Reshaping a minibinder against Cu-Zn superoxide dismutase

The surface this binder covers on Cu-Zn superoxide dismutase from Dikarya is made mostly of loops, with some helix and a little strand. It mixes glycines and prolines with aromatic, aliphatic and polar side chains.

The target sequence is: MVKAVAVLRGDSKVTGTVIFEQESESTPTTITWDISGNDPNAKRGFHIHTFGDNTNGCTSAGPHFNPHNKTHGNRTDETRHVGDLGNIETDAQGNAKGSVTDLLIKLIGPQSVIGRTVVVHAGTDDLGKGGNEESLKTGNAGPRPACGMFPNPPILFLSHPFCHTDLVDLLLGVIGISS

The starting binder, a 65-residue design with two helices, is: SREELRRYIRDRLEFHISDFRIYLQLRREYEESGDDDEERAEFLRRARAFLIRQFREFLRFVASL

Computed backbone of the complex, before any changes:
Amino acid sequence: MVKAVAVLRGDSKVTGTVIFEQESESTPTTITWDISGNDPNAKRGFHIHTFGDNTNGCTSAGPHFNPHNKTHGNRTDETRHVGDLGNIETDAQGNAKGSVTDLLIKLIGPQSVIGRTVVVHAGTDDLGKGGNEESLKTGNAGPRPACGMFPNPPILFLSHPFCHTDLVDLLLGVIGISS
Amino acid sequence: SREELRRYIRDRLEFHISDFRIYLQLRREYEESGDDDEERAEFLRRARAFLIRQFREFLRFVASL
């Protein structure tokens, strides 16, 4: 079981939490949100973005997380970004609270979204059906009033010594980064 | 366990490699667009710096084991 929590904030009144839970890499991920401060009776784009960086606000997170190089779609579509979670729906008080399970989002394994950013958008995600090129990239969901990074998990199990030289050399060689 | 640690390190290495691949694709798309978009250029500079910093932190963690 892995659990990850993102706290949503930004230059807006939109705030809240998003909780991801996954039992094992092969099981669905449960996604639960509790978000307030939005417009009432609205639909708002809800996505995992690539980079876990907010040093220049929510735009620092980059594009939707898209490891399989597909176009934007709805969460239930065969063709979607892994990060495409559709829209959240707000009630008459501007609060959104809900839960869904997803087969593509992972917390365990090489495509884990731990260390990435969840974003709630200011507009409605057209789910890839807007009829323009932007629809296939972002769903025309608009600005990013709130976002939150999933922090790295605690490393309580990492007490064993390794041969540091071998691991460092391997890692630097695999990515081709020097200097 | 030792196996859990090895698996975690392998998975996080792939995480970082995936990020660099995504960054390289975004940079290629910008260069091929021919547009002189100052905001995209600045985003790419910050993203590169972030990814390198994030990877260095991971390497320091591995070196401390």
């Amino acid at each position: 079981m892995v659990k990850a929590v993102a706290v949503l904030r930004g230059d807006s009144k939109v705030t809240g939490t998003v909780i991801f839970e996954q039992e094992s890499e092969s099981t669905p991920t449960t996604i639960t949100w509790d978000i307030s401060g939005n417009d009432p009776n609205a639909k708002r784009g809800f996505h995992i973005h690539t980079f876990g960086d907010n040093t220049n606000g929510c735009t620092s997170a980059g594009p939707h997380f898209n490891p399989h190089n597909k176009t934007h779609g709805n969460r239930t579509d065969e063709t979607r970004h892994v990060g495409d979670l559709g829209n959240i729906e707000t009630d008459a008080q501007g609060n959104a609270k809900g839960s869904v399970t997803d087969l593509l989002i992972k917390l365990i394994g090489p495509q884990s979204v731990i260390g990435r950013t969840v974003v709630v958008h200011a507009g409605t995600d057209d789910l890839g059906k807007g009829g323009n090129e932007e629809s296939l990239k972002t769903g025309n969901a608009g600005p990013r009033p709130a976002c939150g990074m999933f922090p790295n998990p605690p490393i309580l199990f990492l007490s064993h010594p390794f041969c540091h030289t071998d691991l460092v050399d391997l890692l630097l060689g695999v990515i081709g980064i020097s200097s | 366990s030792r196996e859990e640690l090895r698996r975690y390190i392998r998975d996080r290495l792939e995480f970082h490699i995936s990020d660099f691949r995504i960054y390289l694709q975004l940079r290629r798309e910008y260069e091929e667009s021919g547009d002189d978009d100052e905001e995209r250029a600045e985003f790419l500079r910050r993203a590169r710096a972030f990814l390198i910093r994030q990877f260095r932190e991971f390497l320091r963690f591995v070196a401390s084991l």

All structures and changes in binding described here are computed predictions, and none has been measured. Each trial makes two substitutions in the best binder so far, called the reference, which changes only when a trial improves on it.

What do L5->Y and L59->F do to the starting design? Predicted binding stays about the same. In the first helix, Y5 replaces leucine's contact with target F162 by packing and hydrogen bonding with target H160. In the second, binder positions 59 and 62 both lose target L171. Gains and losses may cancel, and neither substitution is kept.

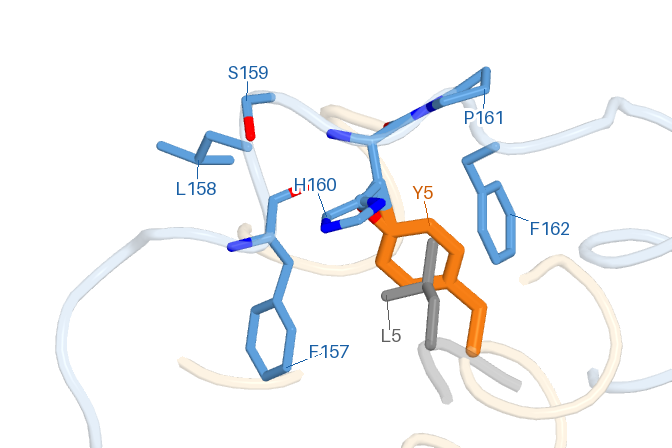
L5->Y near target H160 and F162, with the old side chain gray, the new one orange and target residues blue. These views use one predicted model apiece and draw its polar contacts as dashes; the description keeps to bonds found in a majority of the models.

How does the binder fare with L13->P and R46->K? It is a far poorer predicted binder. In the reference, L13 grazes target L171 and R46 rests against target N56; the variant cannot be placed reliably. Proline tends to break helices, making it the likelier cause.

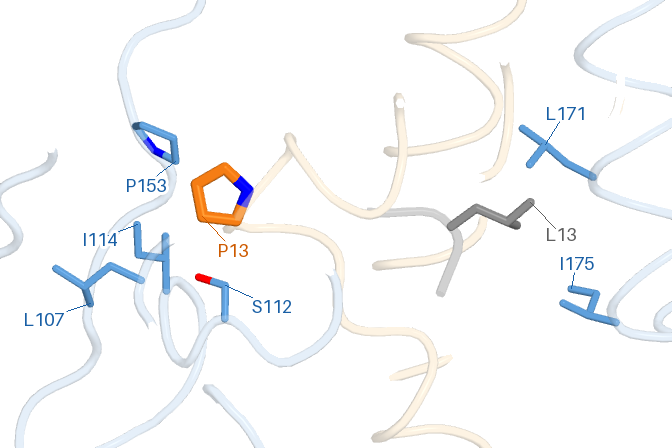
L13->P overlaid on the earlier pose, near target I114 and L171.

What follows from A47->I with F58->I? The modelled interaction gets much weaker, and no dependable complex emerges. Beforehand, A47 sits against target F51 and F58 just reaches target L171. A branched isoleucine may not fit where alanine does, though losing the ring at 58 could also matter.

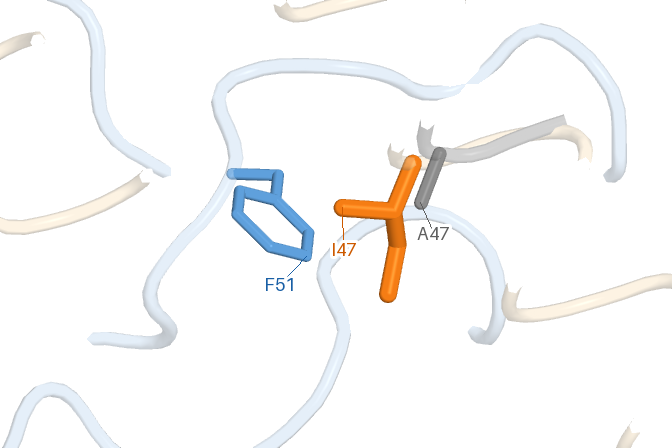
A47->I overlaid on the earlier pose, beside target F51.

How do L24->R and F61->R compare with the start? Predicted binding is stronger, and this becomes the reference. Position 24 makes no lasting target contact in either form. F61 lies against target I155 and L158, whereas R61 keeps only I155, and binder V62 loses target L171. These contacts do not explain the gain, though arginine may suit partly exposed sites better than hydrophobic residues do.

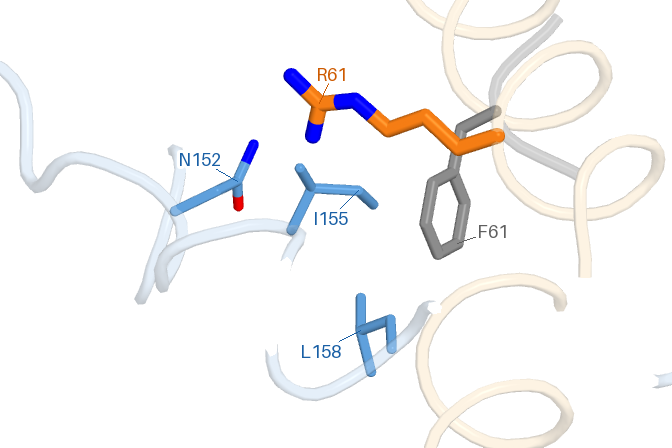
F61->R beside target N152, I155 and L158.

What happens with A47->L and R48->H? They are expected to reduce affinity sharply, and the binder's placement becomes uncertain. R48 has no regular target partner, while A47 meets target F51. A second setback with a larger residue at 47 suggests limited room there, although neither trial tests it alone.

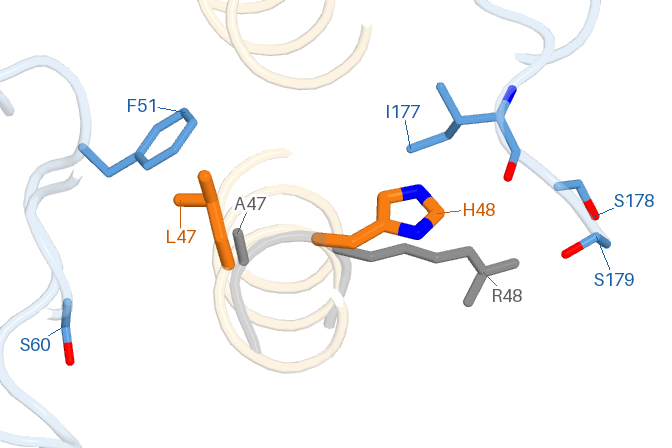
A47->L and R48->H overlaid on the earlier pose, with target F51, S60 and I177.

Where do D19->A and R46->N lead? Predicted binding is far weaker, with no reliable docking arrangement. In the reference, D19 touches target F51 and forms a salt bridge with target R116, while R46 meets target N56. Alanine offers the target arginine no polar partner, a plausible contributor to the loss.

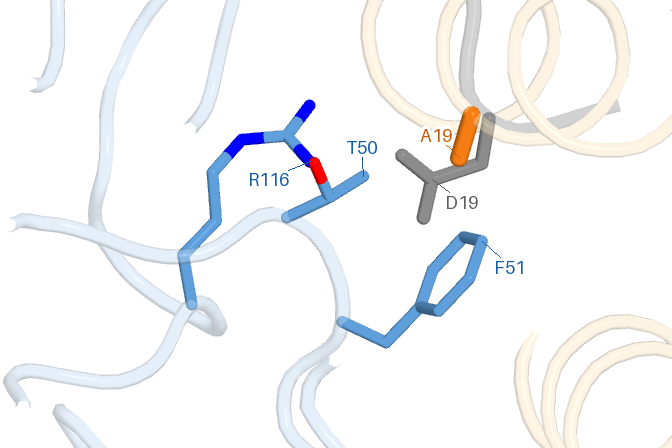
D19->A overlaid on the earlier pose, near target T50, F51 and R116.

What is the effect of F20->M with V62->G? The modelled interaction gets much weaker and its geometry is unresolved. F20 has no persistent target contact and V62 only brushes target F162, so the contacts explain little. Glycine may loosen the second helix, or F20 may support the binder's own fold.

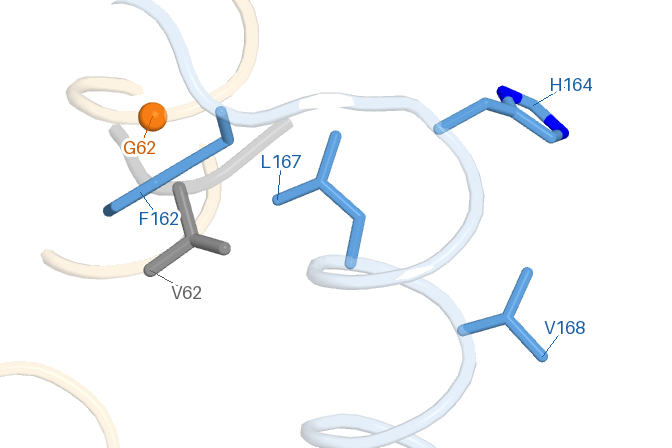
V62->G near target F162, H164 and L167.

And if F20->S comes with R61->W? The result is a much poorer predicted binder, without a trustworthy placement. Tryptophan may be too bulky where R61 meets target I155. However, this trial and the previous one both remove F20, consistent with a structural role for that ring.

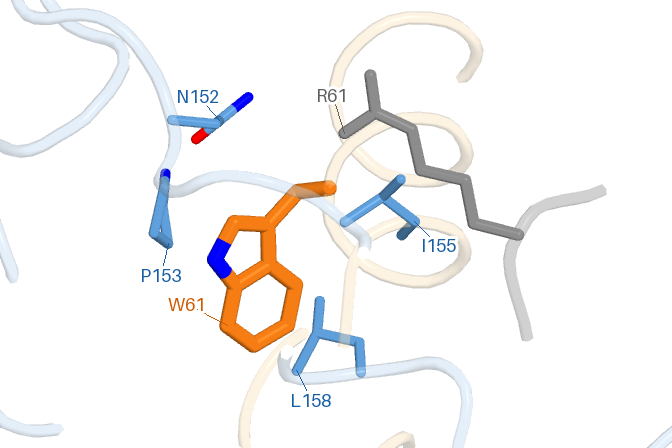
R61->W overlaid on the earlier pose, near target P153, I155 and L158.

What comes of R12->K and R48->I? Affinity is expected to fall steeply, and the bound arrangement is unclear. R12 donates hydrogen bonds to target N152 and the backbone of target I114, while R48 has no steady partner. Lysine keeps the charge but may lack the reach and geometry for those bonds; an indirect effect at 48 is also possible.

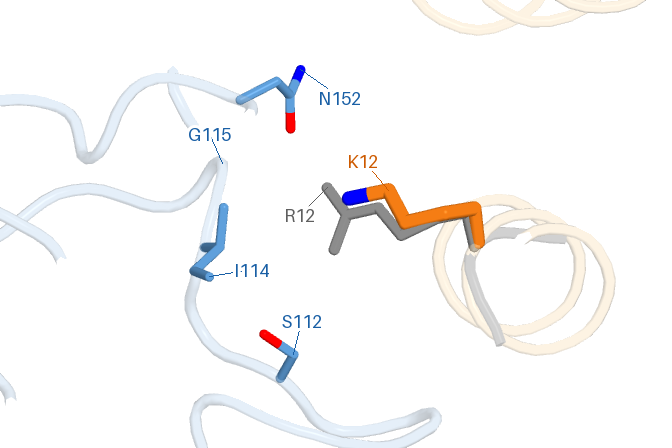
R12->K overlaid on the earlier pose, near target I114 and N152.

How does the reference respond to Y8->F and L51->I? The modelled interaction gets stronger, and both are carried forward. Y8 contacts target P153 and L158, whereas F8 contacts P153 and I155, a nonpolar patch that may prefer a ring without a hydroxyl. Binder I51 retains leucine's contact with target F51. Elsewhere, binder R12, L13 and I22 gain target P153, L170 and F65, respectively, while R12 loses its bond to target N152 and F43 leaves target S60. Neither substitution can take sole credit.

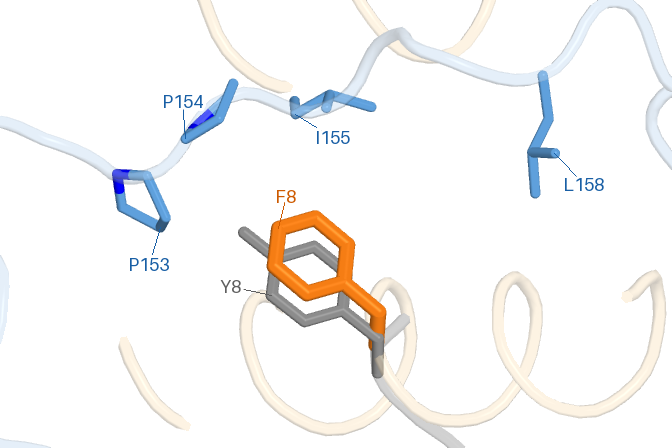
Y8->F beside target P153, I155 and L158.

What changes with D19->N and I22->V? This is a better predicted binder and the new reference. N19 stays against target F51 and replaces the salt bridge to target R116 with a hydrogen bond, so a negative charge appears unnecessary. The smaller V22 keeps target T50 and exchanges target F65 for F51. Binder S18 also bonds to target R116, F43 regains target S60, and A47 loses target F51. Two neutral partners may serve the target arginine well.

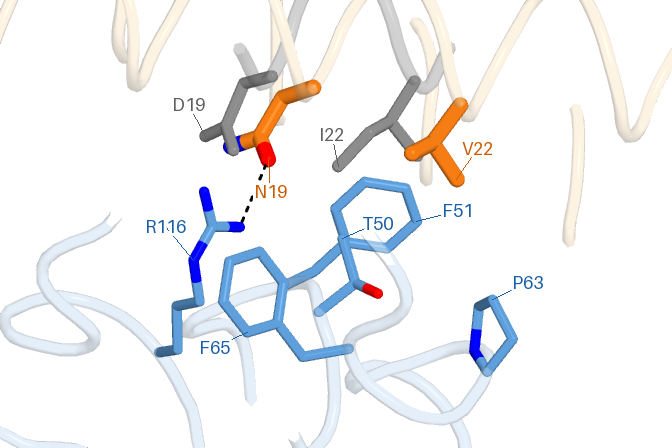
D19->N and I22->V with target T50, F51, F65 and R116.

What do R12->M and F15->I bring? Predicted binding is much weaker. Methionine cannot reproduce arginine's hydrogen bond to the backbone of target I114 and finds no steady contact. F15 lies across target G115 and R116, whereas I15 only skims P110 and R116. The binder shifts, and its L5 gains target L170, but losses include the bond from S18 to target R116. Both original residues may help seat the first helix.

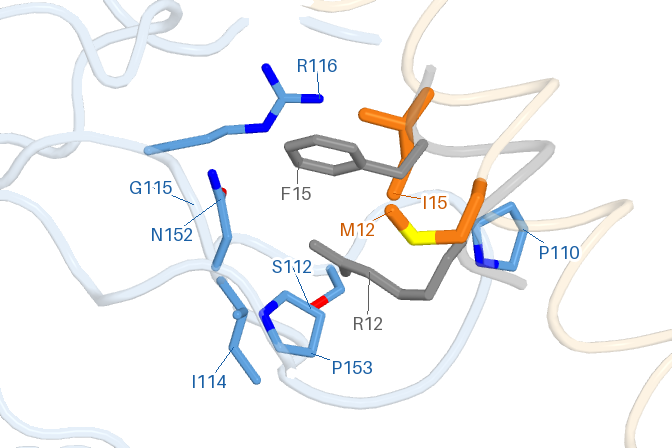
R12->M and F15->I near target I114, G115 and R116.

What if F15->I is paired with L26->F instead? The modelled interaction again gets far weaker, this time with no dependable placement. The repeat suggests that a flat ring suits target G115 and R116 better than a branched chain does. Still, enlarging L26, which sits against target P63, could contribute.

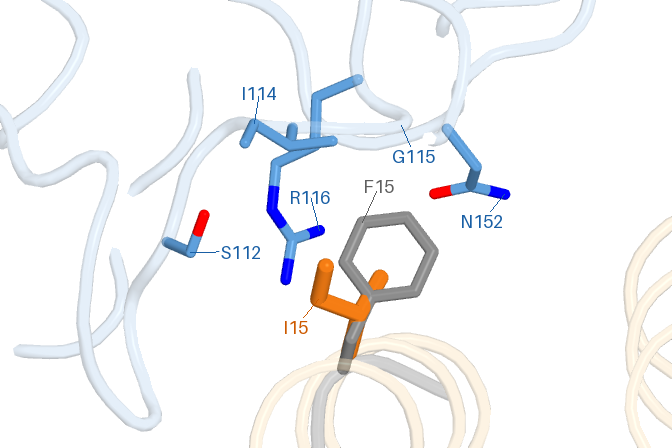
F15->I near target S112, G115 and R116.

How do F8->L and R61->G fare together? Expected affinity is little changed, so the reference stands. F8's contact with target P153 and R61's with target I155 give way to glancing contacts, L8 with I155 and G61 with L156. Neither original side chain appears indispensable.

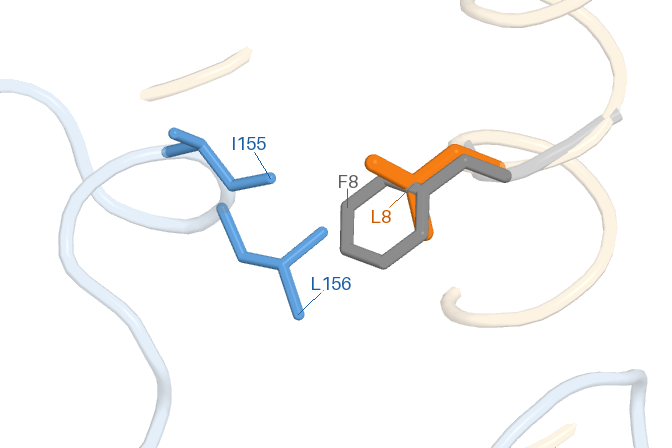
F8->L near target I155 and L156, with the old binder overlaid on the new pose.

What about R61->E with V62->L? Predicted binding is about level, and neither is kept. E61 retains target I155, bonds to its backbone and adds target P154. L62 retains target L167 and also reaches I155. Extra contacts at this end evidently need not improve the prediction.

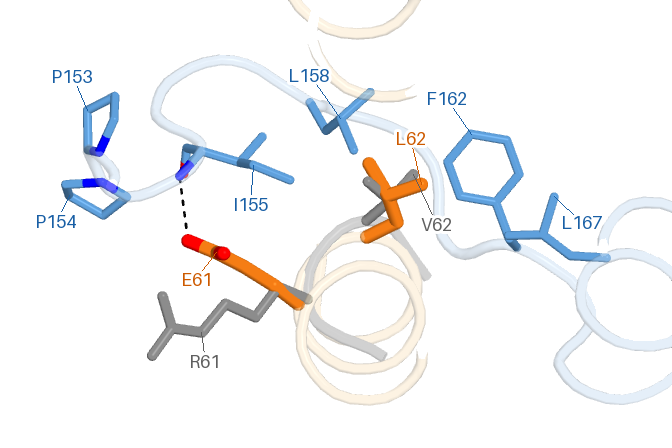
R61->E and V62->L near target P154, I155 and L167, with the old binder overlaid on the new pose.

What results from F43->Y and I51->Y? They are expected to reduce affinity greatly. F43 nestles against target F51, S60 and G62, but Y43 only grazes that patch. Binder positions 51 and 50 both lose target F51. The added hydroxyl at 43, the larger residue at 51, or both probably disturb the packing around the target's ring.

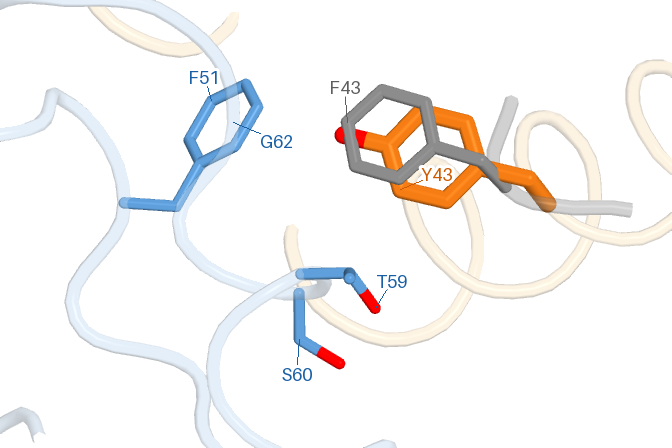
F43->Y beside target F51, T59, S60 and G62.

How do S18->E and R46->Q affect the complex? The modelled interaction is about as strong as before, and the reference is retained. Despite its negative charge, E18 lies against target P67 instead of taking over serine's bond to target R116. Q46 only brushes target N56 and D53. The binder shifts, with V22 gaining target P63 and F50 losing target F51, so rearrangement may partly offset the losses.

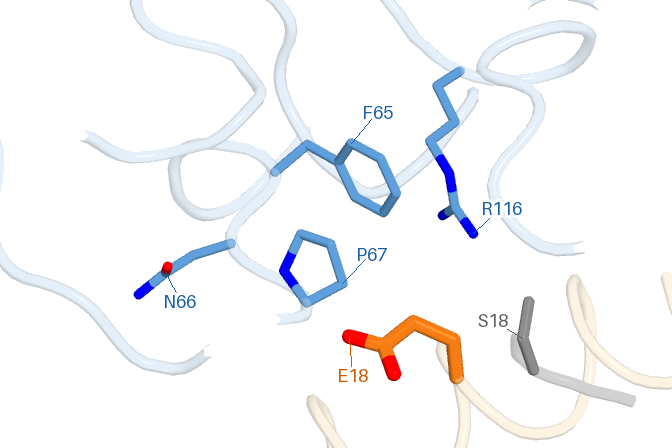
S18->E near target P67 and R116.

What is the outcome of N19->Q with F50->R? Predicted binding is weaker. The longer Q19 keeps target F51 but bonds to the backbone of target G52 instead of R116. R50 forms a salt bridge with target D53 while giving up phenylalanine's cover of target F51 and G52. The new contacts, including a bond from binder Q54 to target G52, apparently do not repay those losses.

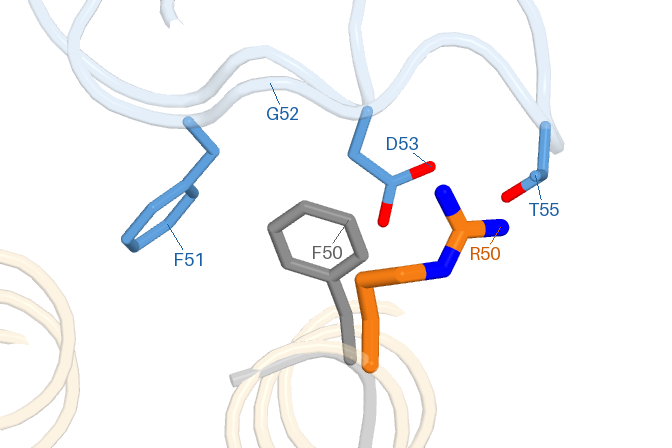
F50->R beside target F51, G52 and D53.

The best design overall carries Y8->F, D19->N, I22->V, L24->R, L51->I and F61->R. It is a far better predicted binder than the start, with a confidently modelled interface.

Its sequence is: SREELRRFIRDRLEFHISNFRVYRQLRREYEESGDDDEERAEFLRRARAFIIRQFREFLRRVASL

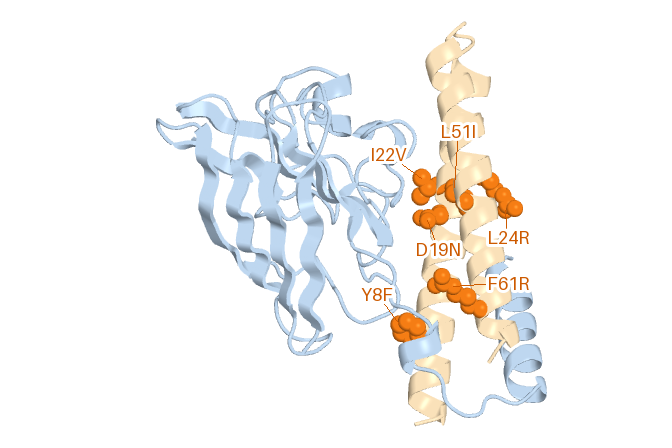
The final complex, with the target pale blue, the binder pale orange and side chains that differ from the start as orange spheres.

The predictions favor a snug, largely nonpolar surround for target F51, supplied by binder V22, F43, F50 and I51, with a small alanine nearby at 47. Along the first helix, they favor arginine at 12 for the backbone of target I114, phenylalanine at 15 over target G115 and R116, and a short polar residue at 19 that bonds to R116. Binder positions 8, 18 and 61 appear more accommodating, though tryptophan at 61 is suspect.

Because substitutions come in pairs, these preferences remain inferences. The predictions argue against proline at 13, glycine at 62, bulk at 47, tyrosines at 43 and 51, removing F20, and trading the aromatic cover of target F51 for a salt bridge.